A binder for this site on an archaeal DUF5611 domain-containing protein faces a chemically mixed surface. Nonpolar side chains lie among acidic and basic ones across helices, strands and loops, so covering them means also accommodating charges that would otherwise sit in water.

Target sequence: MQIQPIKRGHGKNLEGDGLRRILADVFGEEHVGESSGKYEVFYGALNPLRTWLEGKGLAVETIMKKDVDEEVARDTIKKYNQFLDRATGYTAKERIKRARKGG

Starting minibinder, 75 residues: QNLKLFSSKEAMAGVNQAVEKVENVVVNAEDDEEMSNEDAEELQMKMMRKVLRRVSDSEKKKYIDILGQKFFQLQ

All structures and changes in binding described here are computational predictions, not experimental observations. Each variant carries one mutation in the binder and is compared with the parent, the best design up to that point.

The mutation p.Asn24Val replaces a helix 1 amide that hydrogen-bonds to target Arg100. It is predicted to be harmless, and the parent stays. Valine finds no steady partner, which suggests that this hydrogen bond contributes little.

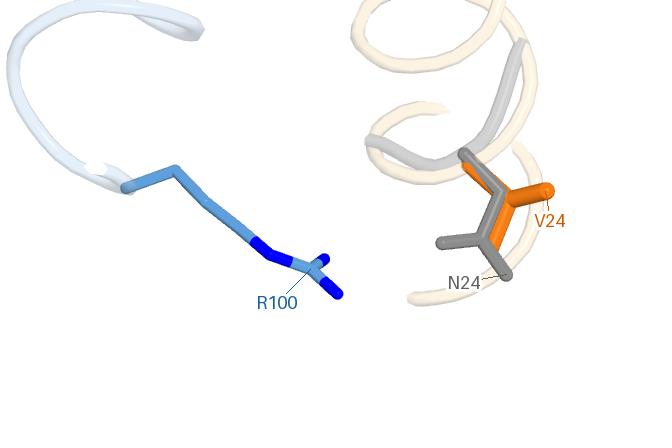
The p.Asn24Val site beside target Arg100, with the old side chain gray, the new one orange and the target's residues blue. In every panel, a dashed line is a polar contact in that particular model; the text counts only contacts that most of the models share.

In helix 3, p.Phe72Val removes a ring that lies against target Leu46, Thr62, Met64, Thr76, Ile77 and Tyr80. The change is expected to reduce affinity and is dropped. Valine reaches only Thr62, Met64 and Tyr80, and binder Gln69 loses its hydrogen bonds to the target strand. The smaller side chain probably underfills this largely nonpolar pocket.

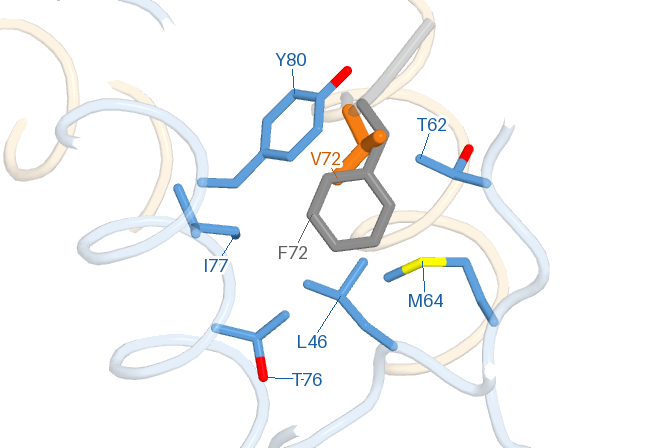
The p.Phe72Val site with target Leu46, Thr62, Met64, Thr76, Ile77 and Tyr80.

With p.Ala40Val, the change falls on a helix 2 alanine that only grazes target Asn81 and Ala92. This variant is expected to enhance affinity and becomes the parent. Valine settles against Ala92, and the added nonpolar contact seems to outweigh a lost hydrogen bond between binder Gln44 and target Asn81.

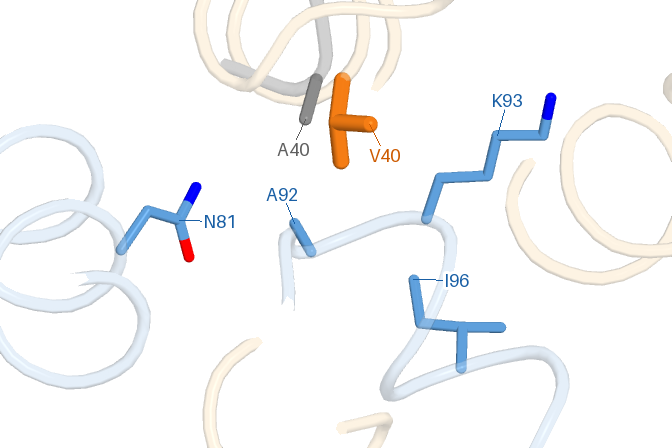
The p.Ala40Val site with target Asn81, Ala92, Lys93 and Ile96.

The loop mutation p.Glu30Val alters a residue whose backbone hydrogen-bonds to target Lys93. Predicted to be harmful, it is left behind. Valine touches target Lys93, Ile96 and Lys97, but binder Glu23 loses its salt bridge to target Arg100, and binder Val26 leaves Lys93. The local packing may cost more in neighboring contacts than it returns.

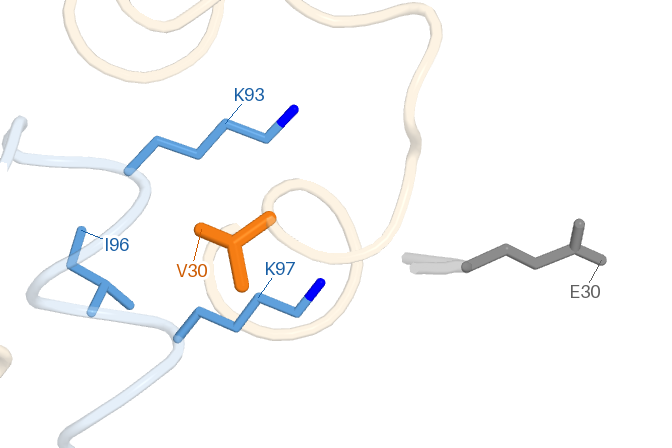
The p.Glu30Val site with target Lys93, Ile96 and Lys97, the old binder superposed on the new pose.

In helix 2, p.Met45Glu puts an acid where methionine rests on target Glu70 and Arg74. Affinity is expected to hold steady, and the parent is unchanged. The glutamate forms a salt bridge with Arg74, but binder Glu41 loses its own, and the new charge sits near acidic Glu70. These effects plausibly cancel.

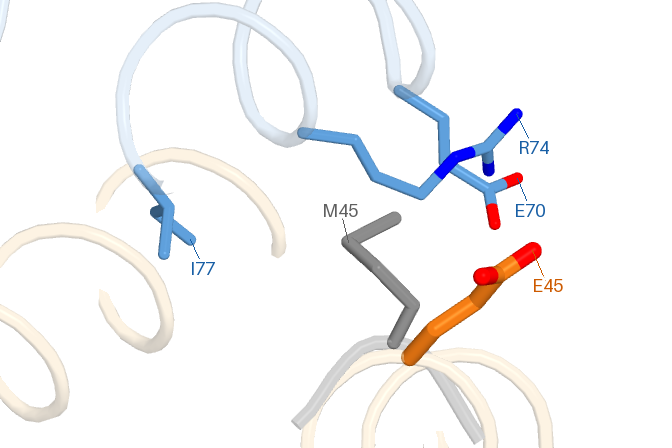
The p.Met45Glu site with target Glu70, Arg74 and Ile77.

The lysine replaced in p.Lys61Gln extends from helix 3 along target loop residues Asp67, Val68 and Asp69. This mutation is expected to reduce affinity and is not kept. Glutamine retains only the Asp67 contact, perhaps because its shorter nonpolar stretch covers the loop less well.

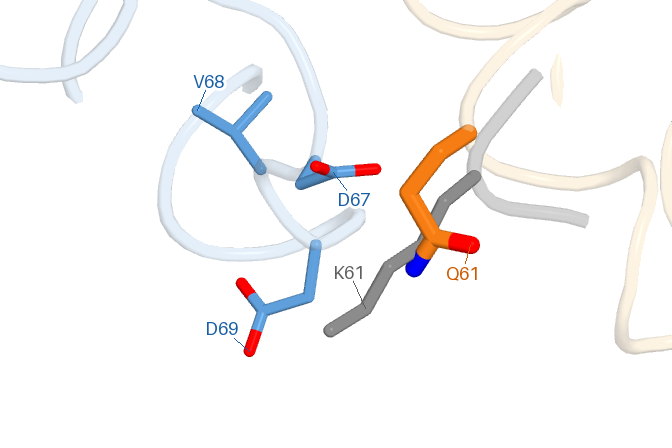
The p.Lys61Gln site with target Asp67, Val68 and Asp69.

The variant p.Leu52Val shortens a helix 2 side chain in marginal contact with target Glu70. The prediction is that it is harmless, and leucine stays. Valine has no lasting target contact, but there was apparently little to lose.

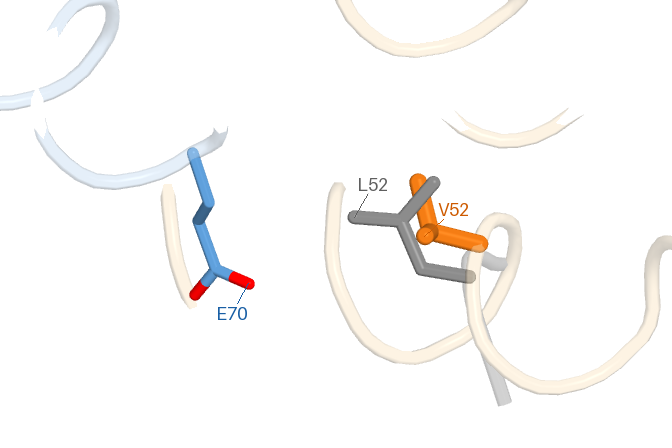
The p.Leu52Val site with target Glu70.

An aromatic ring enters the loop with p.Glu33Tyr, where glutamate hydrogen-bonds through its backbone to target Lys93. No real change in affinity is expected, so the parent remains. Tyrosine merely brushes Lys93, suggesting that neither the acid nor that bond matters much.

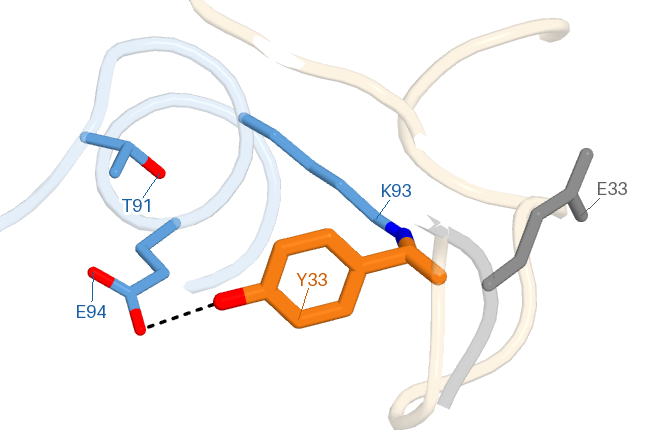
The p.Glu33Tyr site with target Thr91, Lys93 and Glu94.

The mutation p.Met45Trp enlarges the side chain lying against target Glu70 and Arg74. It is predicted to be harmful and is set aside. Tryptophan keeps both partners, but contacts shift elsewhere: some form, while binder Glu23 loses its salt bridge and binder Lys61 parts from target Asp69. The bulky ring may disturb how the binder seats.

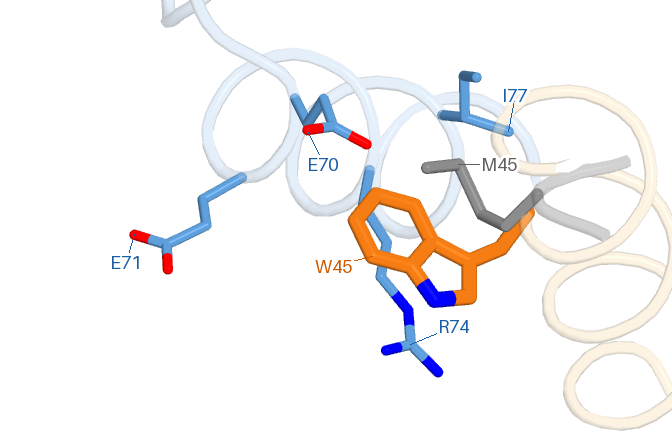
The p.Met45Trp site with target Glu70, Glu71, Arg74 and Ile77.

In helix 3, p.Ile64His exchanges an isoleucine packed against target Asp69 and Glu70 for a polar ring. This is expected to reduce affinity greatly, and isoleucine is retained. Histidine only skims target Val68 and Ala73, and the salt bridges of binder Glu23 and Glu41 disappear. A branched aliphatic shape probably fits here in a way that a flat imidazole cannot, despite the acidic surroundings.

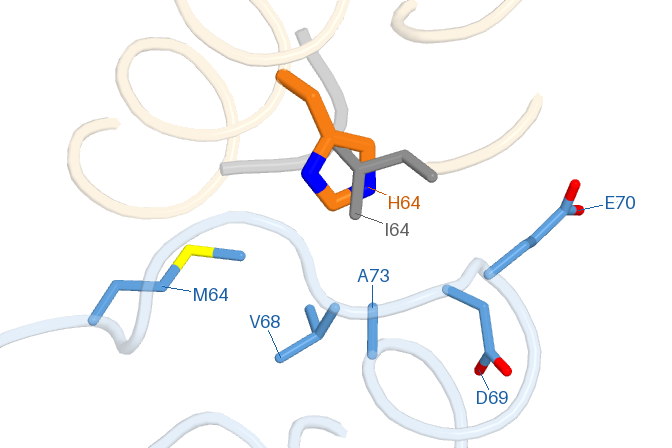
The p.Ile64His site with target Met64, Val68, Asp69, Glu70 and Ala73.

The loop alanine changed by p.Ala29Asn makes a backbone hydrogen bond to target Lys97. The variant is predicted to be harmless but does not displace the parent. Asparagine keeps that bond and adds one to target Lys93, while binder Glu30 loses its bond to Lys93 and binder Asp31 its salt bridge to Lys97. It looks like an even trade.

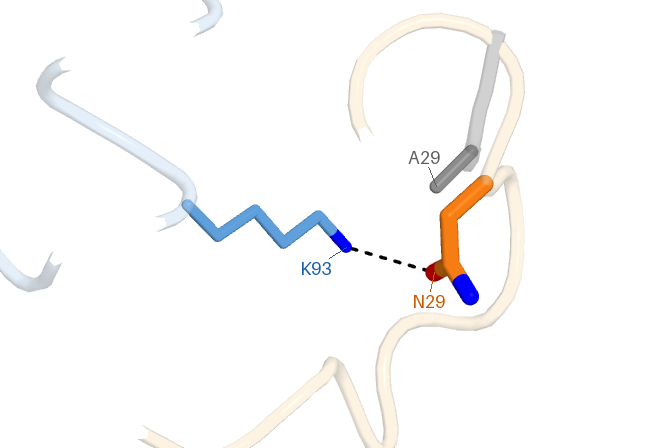
The p.Ala29Asn site with target Lys93.

In p.Gln44Met, a thioether replaces a helix 2 amide that, in this parent, lightly touches target Ile77 and Asn81. The mutation is expected to enhance affinity and is carried forward. Methionine itself only grazes target Ile77 and Ile96, so the contacts do not explain the gain. One possibility is that it costs less to remove from water than an unpaired amide.

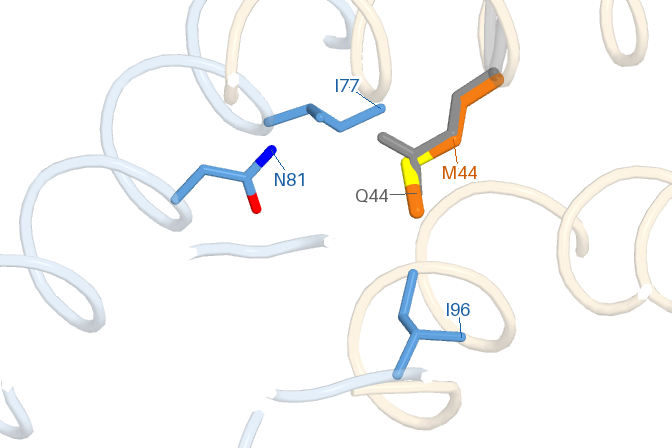
The p.Gln44Met site with target Ile77, Asn81 and Ile96.

The mutation p.Lys61Met removes the charge from the side chain running along target Asp67, Val68 and Asp69. Predicted affinity is about the same, and the parent keeps lysine. Methionine preserves all three contacts, as glutamine did not, so nonpolar reach appears to matter more than positive charge.

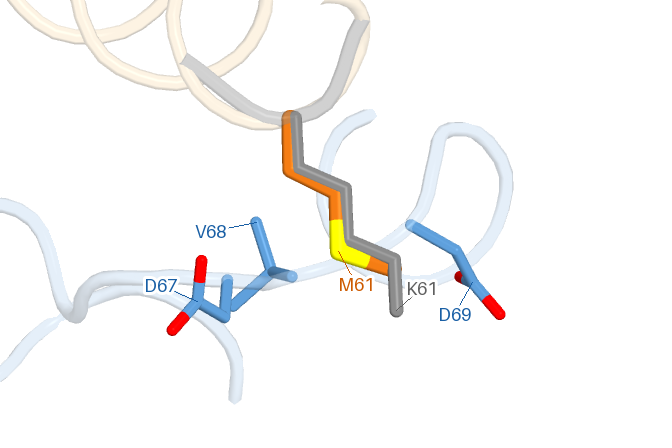
The p.Lys61Met site with target Asp67, Val68 and Asp69.

With p.Gly68Val, helix 3 gains a side chain where glycine scarcely meets target Met64. The variant is expected to enhance affinity and takes over as parent. Valine nestles against target Met64, Ala73 and Ile77, probably filling a nonpolar gap. Replacing a flexible glycine may also steady the helix.

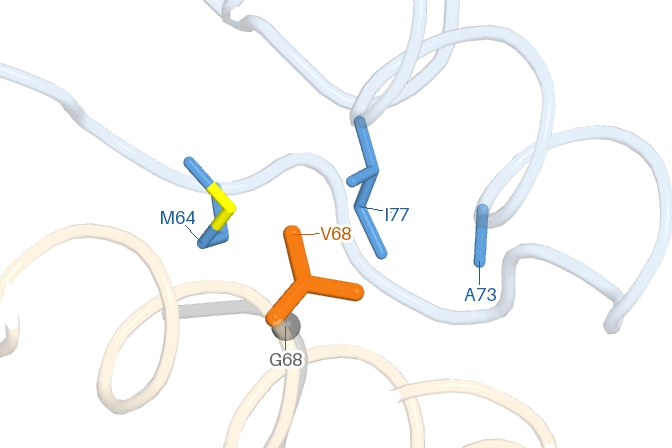
The p.Gly68Val site with target Met64, Ala73 and Ile77.

At the same binder position, p.Val68Thr swaps a methyl for a hydroxyl on the valine that contacts target Met64, Ala73 and Ile77. It is predicted to be harmless, and valine stays. Threonine still meets Met64 and Ile77, suggesting that a small branched shape suffices even with some polarity.

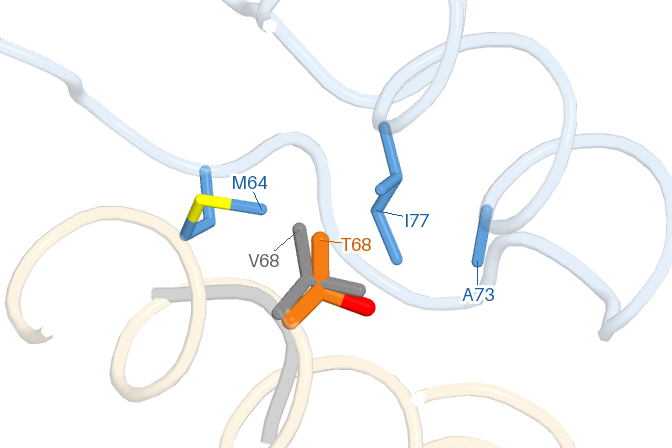
The p.Val68Thr site with target Met64, Ala73 and Ile77.

Near the binder's C terminus, p.Leu74Val trims a leucine at the fringe of target Arg95, Ile96 and Ala99. Affinity is expected to remain much the same, leaving the parent in place. Valine makes the same glancing contacts, so this side chain probably bears little load.

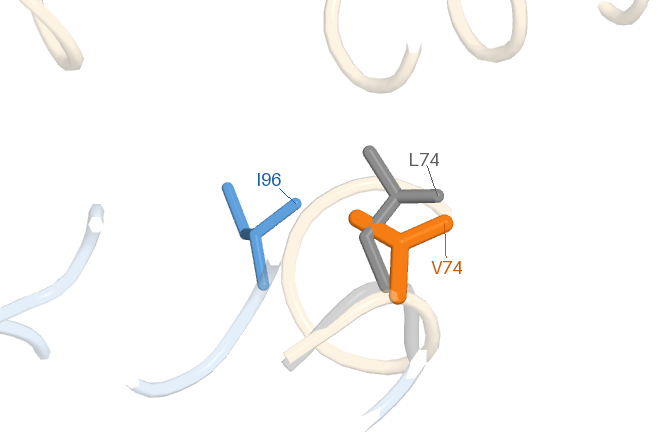
The p.Leu74Val site with target Ile96.

The variant p.Met45Ala cuts back the methionine spanning target Glu70 and Arg74. The loss is predicted to be harmless, though it is not adopted. Alanine touches only Arg74. Taken with the glutamate and tryptophan variants, this suggests a position that needs little from its side chain but has limited room.

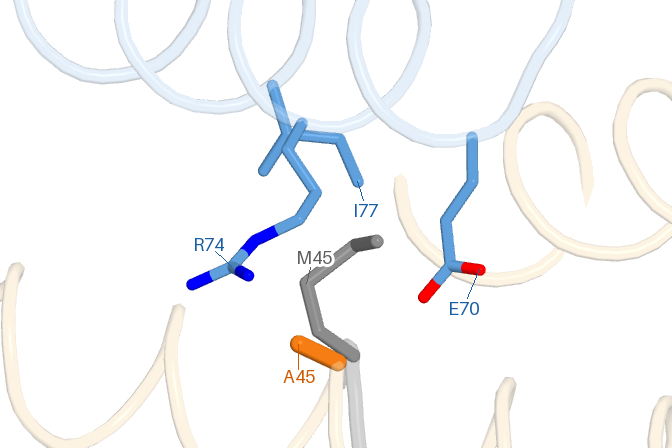
The p.Met45Ala site with target Glu70, Arg74 and Ile77.

A charge reversal, p.Glu33Lys, changes the loop residue whose backbone bonds to target Lys93. Its predicted effect is neutral, and glutamate remains. Lysine makes the same backbone bond, consistent with a side chain that has little part in the interface.

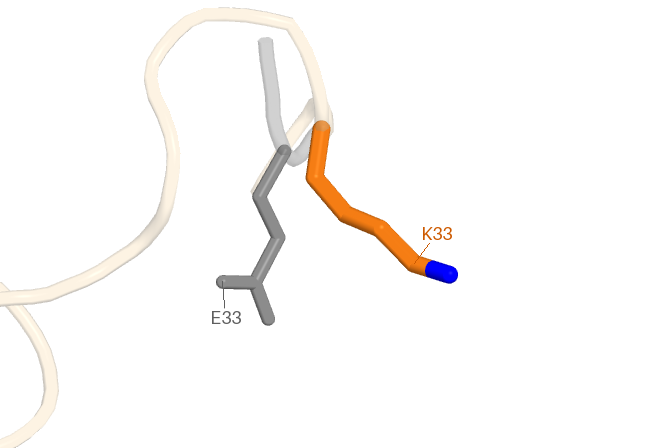
The p.Glu33Lys site, with no target residue near enough to be drawn.

In the same loop, p.Met35Tyr replaces a methionine leaning on target Lys93. The mutation is expected to leave affinity about the same and is not carried forward. Tyrosine leans on Lys93 too, so either side chain seems able to supply that contact.

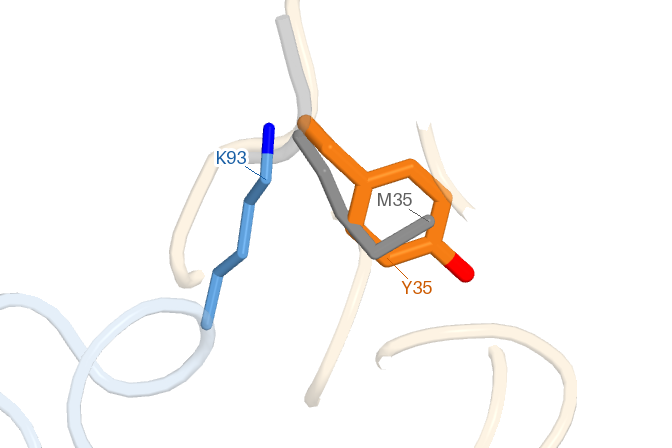
The p.Met35Tyr site with target Lys93.

The best design combines p.Ala40Val, p.Gln44Met and p.Gly68Val. Together they are expected to enhance affinity greatly over the start, and the interface is modelled with confidence.

Final sequence: QNLKLFSSKEAMAGVNQAVEKVENVVVNAEDDEEMSNEDVEELMMKMMRKVLRRVSDSEKKKYIDILVQKFFQLQ

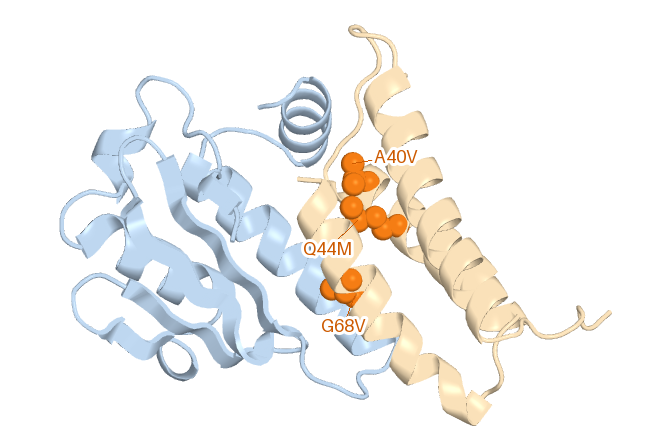
The whole final complex, with the target pale blue, the binder pale orange and the side chains that differ from the start as orange spheres.

Against this target, the predictions favor closely fitted, mostly nonpolar side chains on binder helices 2 and 3. Helix 3 does best with phenylalanine at 72 for the pocket around target Ile77 and Tyr80, isoleucine at 64 against target Asp69 and Glu70, a small branched valine or threonine at 68, and a long lysine or methionine at 61. On helix 2, valine at 40 beside target Ala92 and methionine at 44 are preferred. Around this core, the model retains salt bridges from binder Glu23, Asp31 and Glu41 to target Arg100, Lys97 and Arg74, respectively, although no variant tests them directly.

Binder positions 24, 29, 33, 35, 52 and 74 tolerate the mutations tried. The predictions argue against shrinking binder Phe72 to valine, and against glutamine at 61, tryptophan at 45, valine at 30 and, above all, histidine at 64.